How does a small helical protein grip a surface where greasy and charged side chains lie side by side? It has to cover the hydrocarbon closely while leaving each charge either a partner or access to water. That is the problem posed by this site on a TOG domain-containing protein from Ascaridoidea, and the binder is a 93-residue minibinder. All structures and outcomes below are predictions from models, and none has been checked by experiment.

Target sequence: SCTRQCWKQHEKIVHEFQYISVIFERFKEKKPTLRDPLIECIDAVAATVNLDTLLDDFTASMDKPNPNIKLQACNFVYRVMKNYSQNCAPKKVIKGVAPLLIKFTSDSDAEVRDAACSALGSMMRLTGEKVMNTFIGNLQEDKVKMKKV

Starting design: GDDDDDDIKLSPSEIIKLFYFLFQLLILFSDDAEEFKLAAKIARAINKGNIRKVKKLLKKLEKKLDKDDPNYKKIKKVIKRMFKALDKAEKAN

The two are predicted to dock like this:
Amino acid sequence: SCTRQCWKQHEKIVHEFQYISVIFERFKEKKPTLRDPLIECIDAVAATVNLDTLLDDFTASMDKPNPNIKLQACNFVYRVMKNYSQNCAPKKVIKGVAPLLIKFTSDSDAEVRDAACSALGSMMRLTGEKVMNTFIGNLQEDKVKMKKV
Amino acid sequence: GDDDDDDIKLSPSEIIKLFYFLFQLLILFSDDAEEFKLAAKIARAINKGNIRKVKKLLKKLEKKLDKDDPNYKKIKKVIKRMFKALDKAEKAN
């Protein structure tokens, strides 16, 4: 079932406190002992909210110039997309983040480029190449095929 | 008197609001990985509605707080308010 149960939504409060931005800003510090706990924090927030309604908050954080924020945002998208089946693809989120991921495939940071390609691949798995191309133009080249065995 | 269909005293939104305020303070100002891990666990427990687990995790967090942290008093005050709200929610059930 693609229907979400959002009967106790608290997205207004998460937005009011700028929670998504607050967590992603901490990735700028590159503190190894905080990396995994911060990932747990953003994943826990994602589990408590409907990301569709906080998409602008997320893309604003994603569009920061810091490579650590970009990397963690790409990895977050990858983790989120793994939780969906093709029948339940979160099309609004995919459409919203795709332009930024395409931009990041040409980022100066190699890890960001690789993470962006992986995130795009995870979204293409859900939507198929044809639908993905309508969101992002003709980006069906080797960048989204980098996940070879 | 003042008849509001919503029970403001027992509102789940007050507990959620206090939690996100607490979580914001920890994420902005803490460098302690255990506090972040506890914060994530509390978020998941709130999402499941597990009041007893939220209280247990808050006690663990309170014991780990650094008394020399400039935000110590503010964090303690928020935790105290959360316990009061959780106690009311638990009694209503």

The site is mostly helical, with the target's I13, V14, F17, Y19, V22, I23, L34, P37, L38 and C41 lying near its charged R26, K31 and E40. The binder meets it with two helices and the loop between them. Each design makes one substitution in the best design so far, initially the starting design, and is compared with it.

Q: Is predicted binding stronger or weaker with R44→H?

A: Weaker. In the binder's second helix, arginine and histidine both rest against the target's A44. Histidine is shorter and mostly uncharged, so it may be a poorer match for the nearby acidic E40 and D43 of the target, although no salt bridge is seen. Elsewhere, the binder's Y20 loses contact with the target's H10, while its P12 and I15 reach the target's W7. The starting design stays.

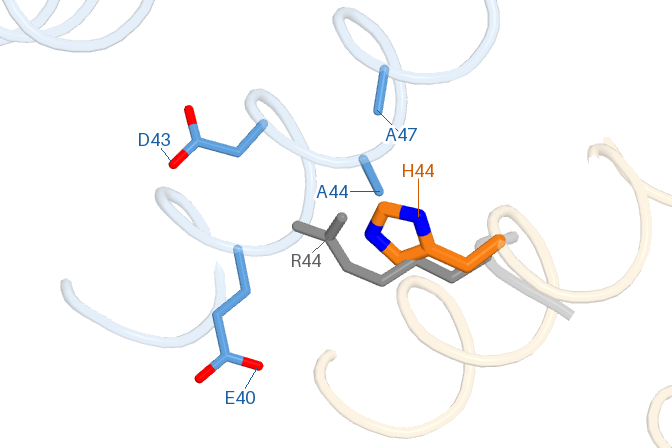
R44→H near the target's E40, D43, A44 and A47, with the old side chain in gray, the new one in orange and target residues in blue. Each close-up shows one of several predicted models, with close polar atoms joined by dashes; the discussion ignores those that don't recur across predictions.

Q: Will F36→L let the binder engage the target more strongly in the model?

A: Yes, far more strongly. Leucine, in the second helix, covers the same target residues as phenylalanine: L34, P37 and L38. A smaller, more flexible hydrocarbon may settle into this patch better than a rigid ring. The gain comes even though the binder's Y20 loses its hydrogen bond to the target's T48. F36→L is carried forward.

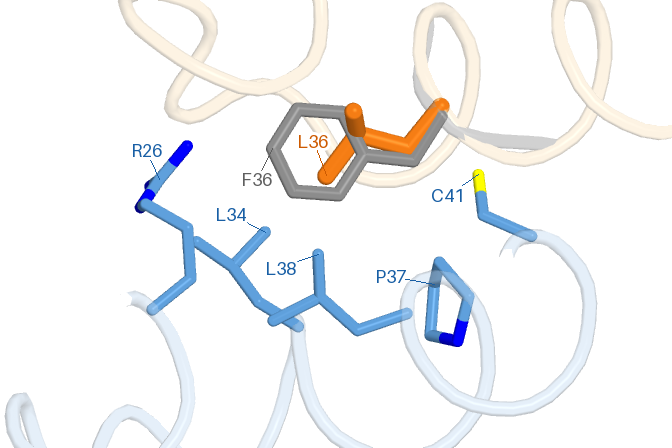
F36→L with the target's R26, L34, P37, L38 and C41.

Q: Where does the K17→I variant stand in predicted binding, relative to the best design so far?

A: Far behind. Lysine, in the first helix, lies against the target's I13, but with isoleucine the model finds no reliable bound arrangement. Lysine can offer its hydrocarbon stem while keeping its tip in water. Isoleucine has no polar tip and branches close to the backbone, and either feature might be the trouble.

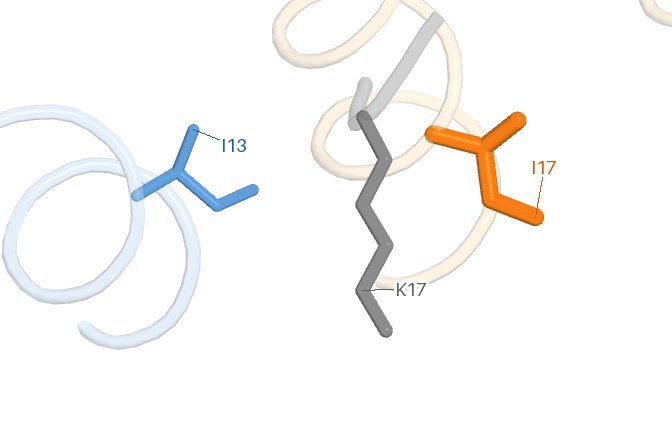
K17→I laid onto the earlier design's pose, beside the target's I13.

Q: Is L26→Q predicted to be beneficial, detrimental or neutral?

A: Strongly detrimental. This leucine in the first helix only grazes the target's R26, yet the glutamine variant cannot be placed on the target with confidence. So slight a contact hardly explains the loss. Leucine may instead support the binder's own packing, a job that suits a polar amide poorly.

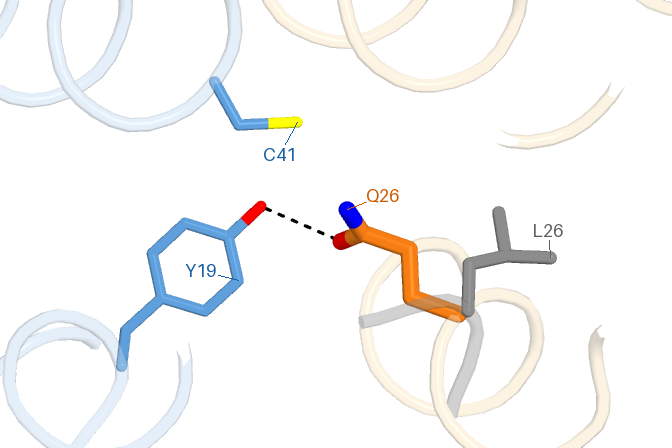
L26→Q with the target's Y19 and C41.

Q: Does K17→H improve the binder's predicted affinity?

A: No, it holds about steady. Histidine keeps lysine's contact with the target's I13, and the hydrogen bond from the binder's Y20 to the target's T48 returns. A full positive charge seems unnecessary here. Both residues are polar and, unlike isoleucine, unbranched at the first side-chain carbon, which may be why they are tolerated. Lysine stays.

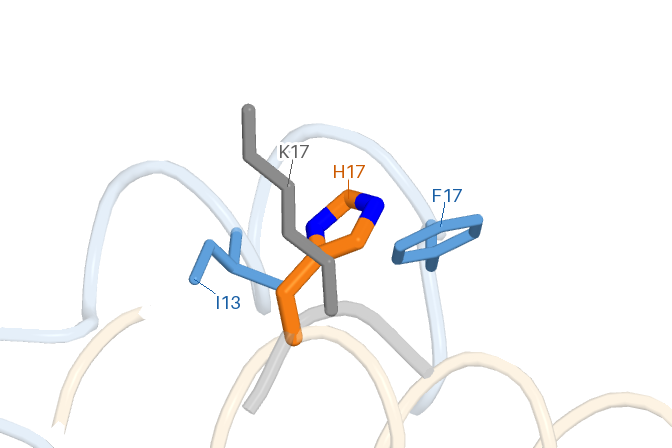
K17→H beside the target's I13 and F17.

Q: Which word fits the modelled binding of L26→V, stronger or weaker?

A: Weaker. Valine, like leucine, makes only glancing contact with the target's R26, and the binder's Y20 regains its hydrogen bond to the target's T48 without rescuing the design. Valine is greasy but shorter and less comfortable in a helix. Its smaller penalty than glutamine's fits the idea that this position helps hold the binder in shape.

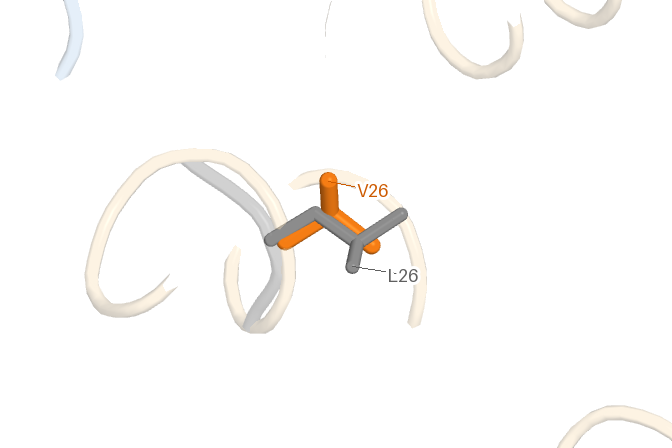
L26→V, with no target residue close enough to be drawn.

Q: Is A33→M expected to give the binder a firmer hold?

A: No, a much weaker one. Alanine, early in the second helix, sits just within reach of the target's T33, L34 and P37. Methionine presses on P37 alone, and the binder's Y20 again bonds to the target's T48. A closer contact need not be a better one: the long side chain may crowd the helix where it approaches the target.

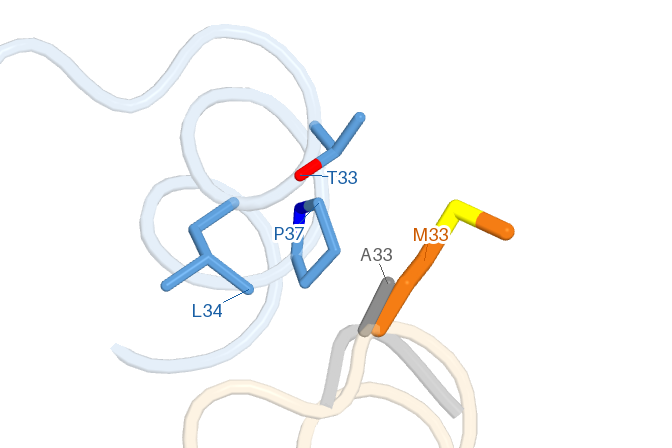
A33→M facing the target's T33, L34 and P37.

Q: Does the model put A40→E ahead of, behind or level with the best design so far?

A: Far behind. Alanine, in the second helix, fits against the target's E40 and C41, whereas glutamate leaves no trustworthy model of the complex. It would bring extra bulk into a close contact and a negative charge next to the target's own glutamate. This design cannot separate the two effects.

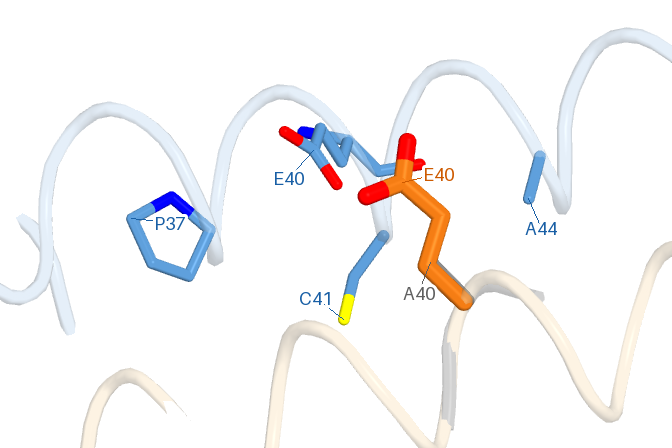
A40→E laid onto the earlier design's pose, among the target's P37, E40, C41 and A44.

Q: Which label suits the predicted effect of A33→N: beneficial, detrimental or neutral?

A: Detrimental, by a wide margin. Asparagine trades alanine's light contacts for packing against the target's P37, and the binder's I16 loses touch with the target's I13. Polar asparagine and greasy methionine both fare badly, which points to their shared excess of size over alanine.

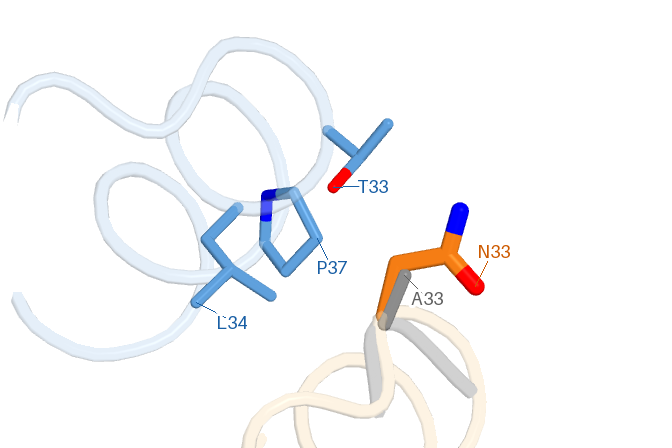
A33→N facing the target's T33, L34 and P37.

Q: Does computed affinity improve with L28→K?

A: Yes, it improves. Near the end of the first helix, lysine keeps leucine's contact with the target's V22. The binder's I27 also gains the target's Y19, and its L36 gains the target's C41, suggesting a snugger fit nearby. Lysine's stem can plausibly cover the valine while its charge faces water. L28→K is carried forward alongside F36→L.

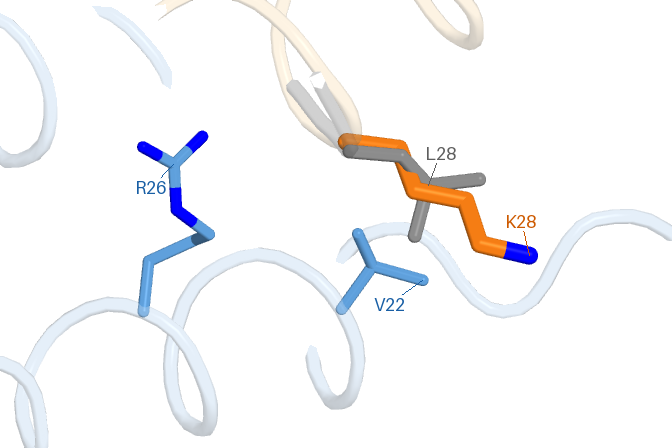
L28→K beside the target's V22 and R26.

Q: Stronger or weaker: what is predicted for F21→Y?

A: Neither; binding is about equal. Both rings, on the first helix, only skim the target's Y19. The added hydroxyl finds no partner on the target and apparently disturbs nothing. Phenylalanine stays.

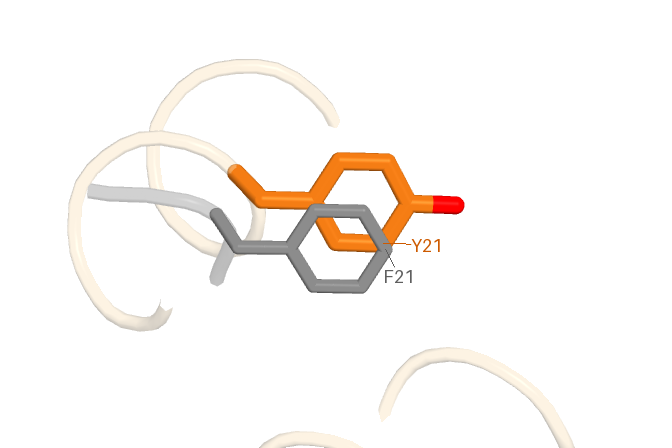
F21→Y, with no target residue near enough to be shown.

Q: Will N47→S make the modelled binder engage more strongly?

A: No, about as strongly. Serine, toward the end of the second helix, touches the target's T48 just as asparagine does. Either small polar side chain seems adequate at this edge of the site, and asparagine is retained.

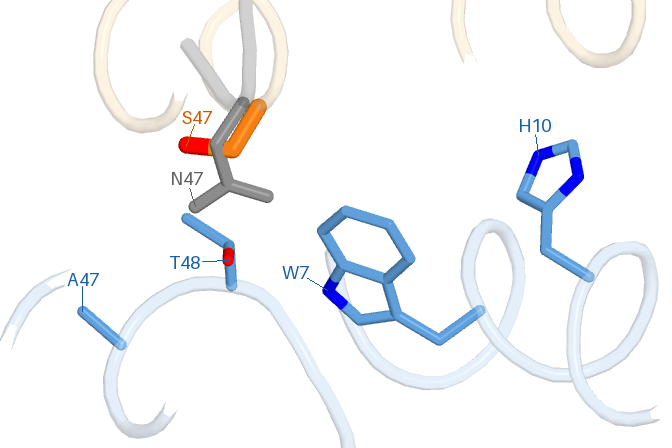
N47→S with the target's W7, H10, A47 and T48.

Q: Where does I16→K fall in predicted binding against the best design so far?

A: Behind it. Both residues lie against the target's H10 from the first helix, so the contacts alone do not explain the drop. Isoleucine's compact hydrocarbon may cover the histidine ring better than a flexible, charged chain. Lysine's success at binder position 28 does not transfer here.

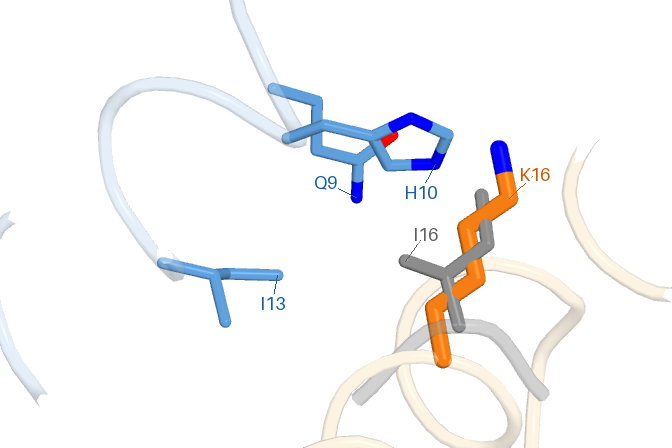
I16→K near the target's Q9, H10 and I13.

Q: With L28→K now in place, is K17→H computed to be beneficial, detrimental or neutral?

A: Neutral. This time histidine leans on the target's F17, in place of lysine's contact with the target's I13. Swapping one hydrophobic neighbor for another seems to make little difference, and lysine is again kept.

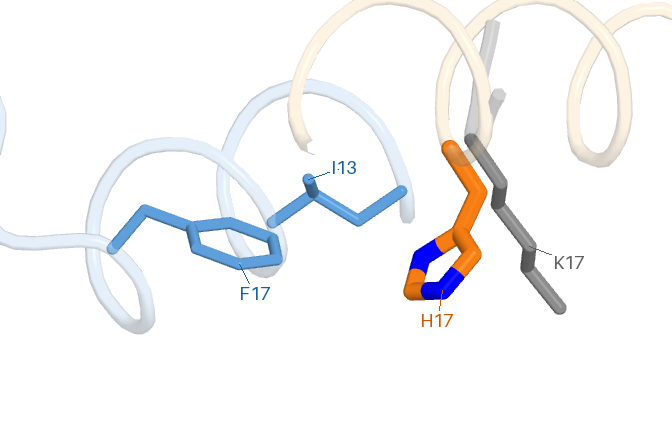
K17→H with the target's I13 and F17.

Q: Does Q24→A raise the expected affinity?

A: No, it is about unchanged. Glutamine, in the first helix, lies across the target's F17 and Y19, while alanine reaches only Y19. The contact with F17 may be worth little, or alanine's liking for helices may offset its loss. Glutamine stays.

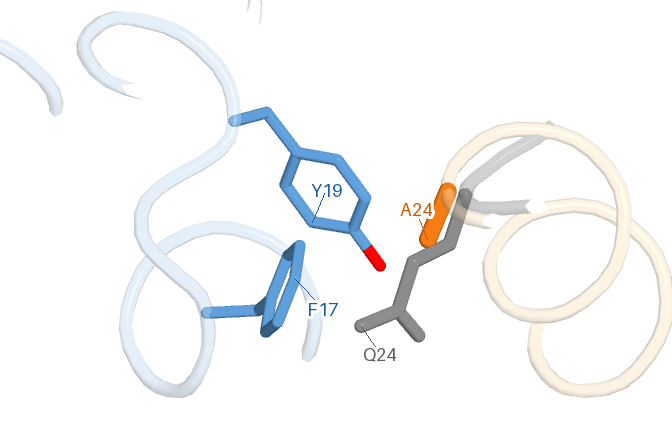
Q24→A beside the target's F17 and Y19.

Q: Does I27→Q make predicted binding stronger or weaker?

A: Much weaker. Isoleucine, late in the first helix, nestles among the target's Y19, V22, I23 and C41 and makes a backbone hydrogen bond with the target's R26. With glutamine, no dependable binding geometry emerges. An amide in this greasy hollow would probably give up water without finding hydrogen-bond partners to replace it.

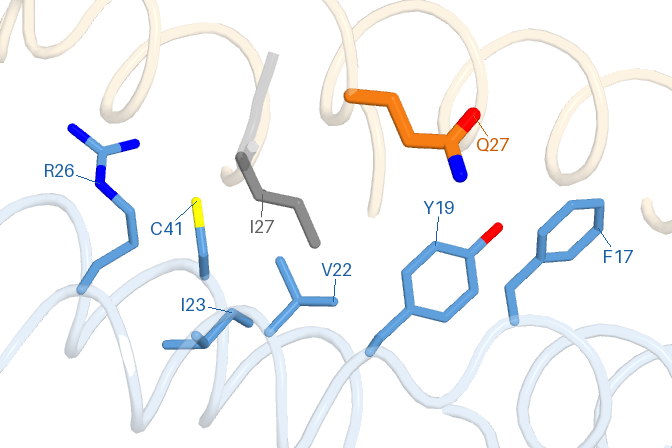
I27→Q laid onto the earlier design's pose, among the target's F17, Y19, V22, I23, R26 and C41.

Q: Is the binder predicted to engage more strongly with A33→F?

A: No, far less strongly. The ring bears on the target's P37 in place of alanine's light contacts. The binder's I27 loses the target's Y19 and its L36 loses the target's C41, the very contacts that arrived with L28→K. As with methionine and asparagine, bulk here seems to hinder close seating.

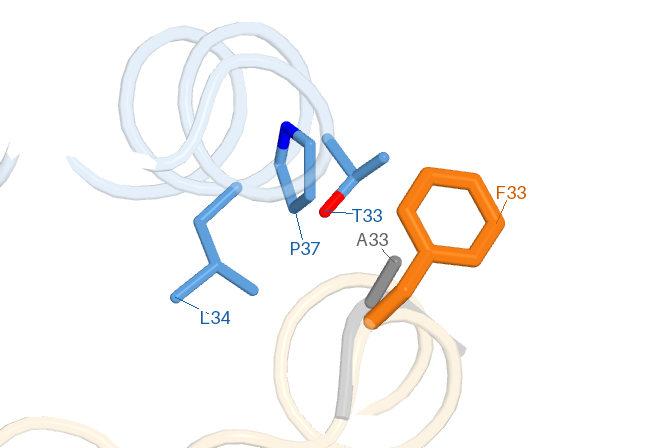
A33→F facing the target's T33, L34 and P37.

Q: How does A40→M compare with the best design so far in modelled binding?

A: It falls far behind. Methionine still meets the target's E40 and C41, but the binder shifts. Its Y20, F23 and L36 lose the target's V14, V45 and L38, respectively. New contacts, from its Y20 to the target's W7 and a backbone hydrogen bond between its K28 and the target's R26, do not compensate. Since neutral methionine and charged glutamate both do badly, size is the likely common cause.

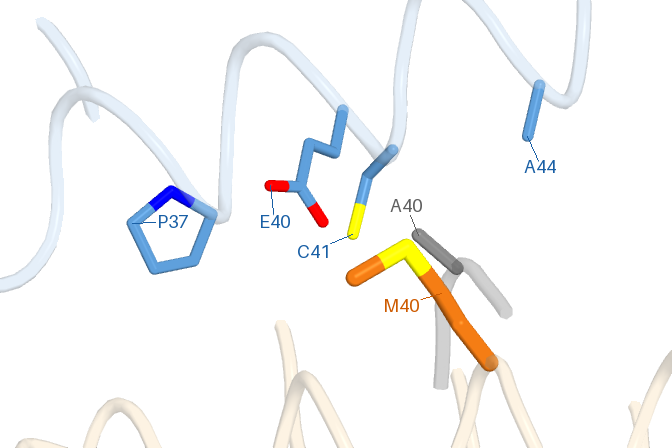
A40→M among the target's P37, E40, C41 and A44.

The best design overall carries F36→L and L28→K. It is predicted to bind far better than the starting design, and its interface is modelled with confidence.

Final design: GDDDDDDIKLSPSEIIKLFYFLFQLLIKFSDDAEELKLAAKIARAINKGNIRKVKKLLKKLEKKLDKDDPNYKKIKKVIKRMFKALDKAEKAN

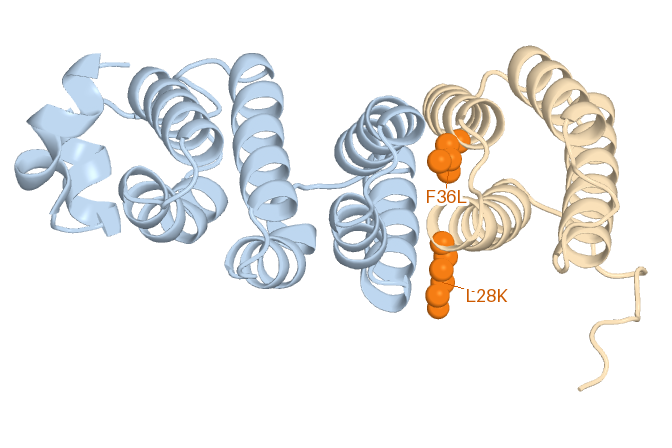
The final complex, with the target in pale blue, the binder in pale orange and the side chains that differ from the start as orange spheres.

What does this target want? The predictions favor a close hydrophobic center: binder I27 in the hollow formed by the target's Y19, V22, I23 and C41, and leucine rather than phenylalanine at binder position 36, over the target's L34, P37 and L38. The binder's Y20 and F23 extend this surface, and its D31 forms salt bridges with the target's R26 and K31, though none of these three was varied.

Around that center, the predictions favor alanine at binder positions 33 and 40, leucine at 26, isoleucine over lysine at 16, arginine over histidine at 44, and lysine over leucine at 28. Binder position 17 accepts lysine or histidine, and positions 21, 24 and 47 tolerate the changes tried. The things to avoid are larger side chains at 33 and 40, a polar amide at 26 or 27, valine at 26 and isoleucine at 17.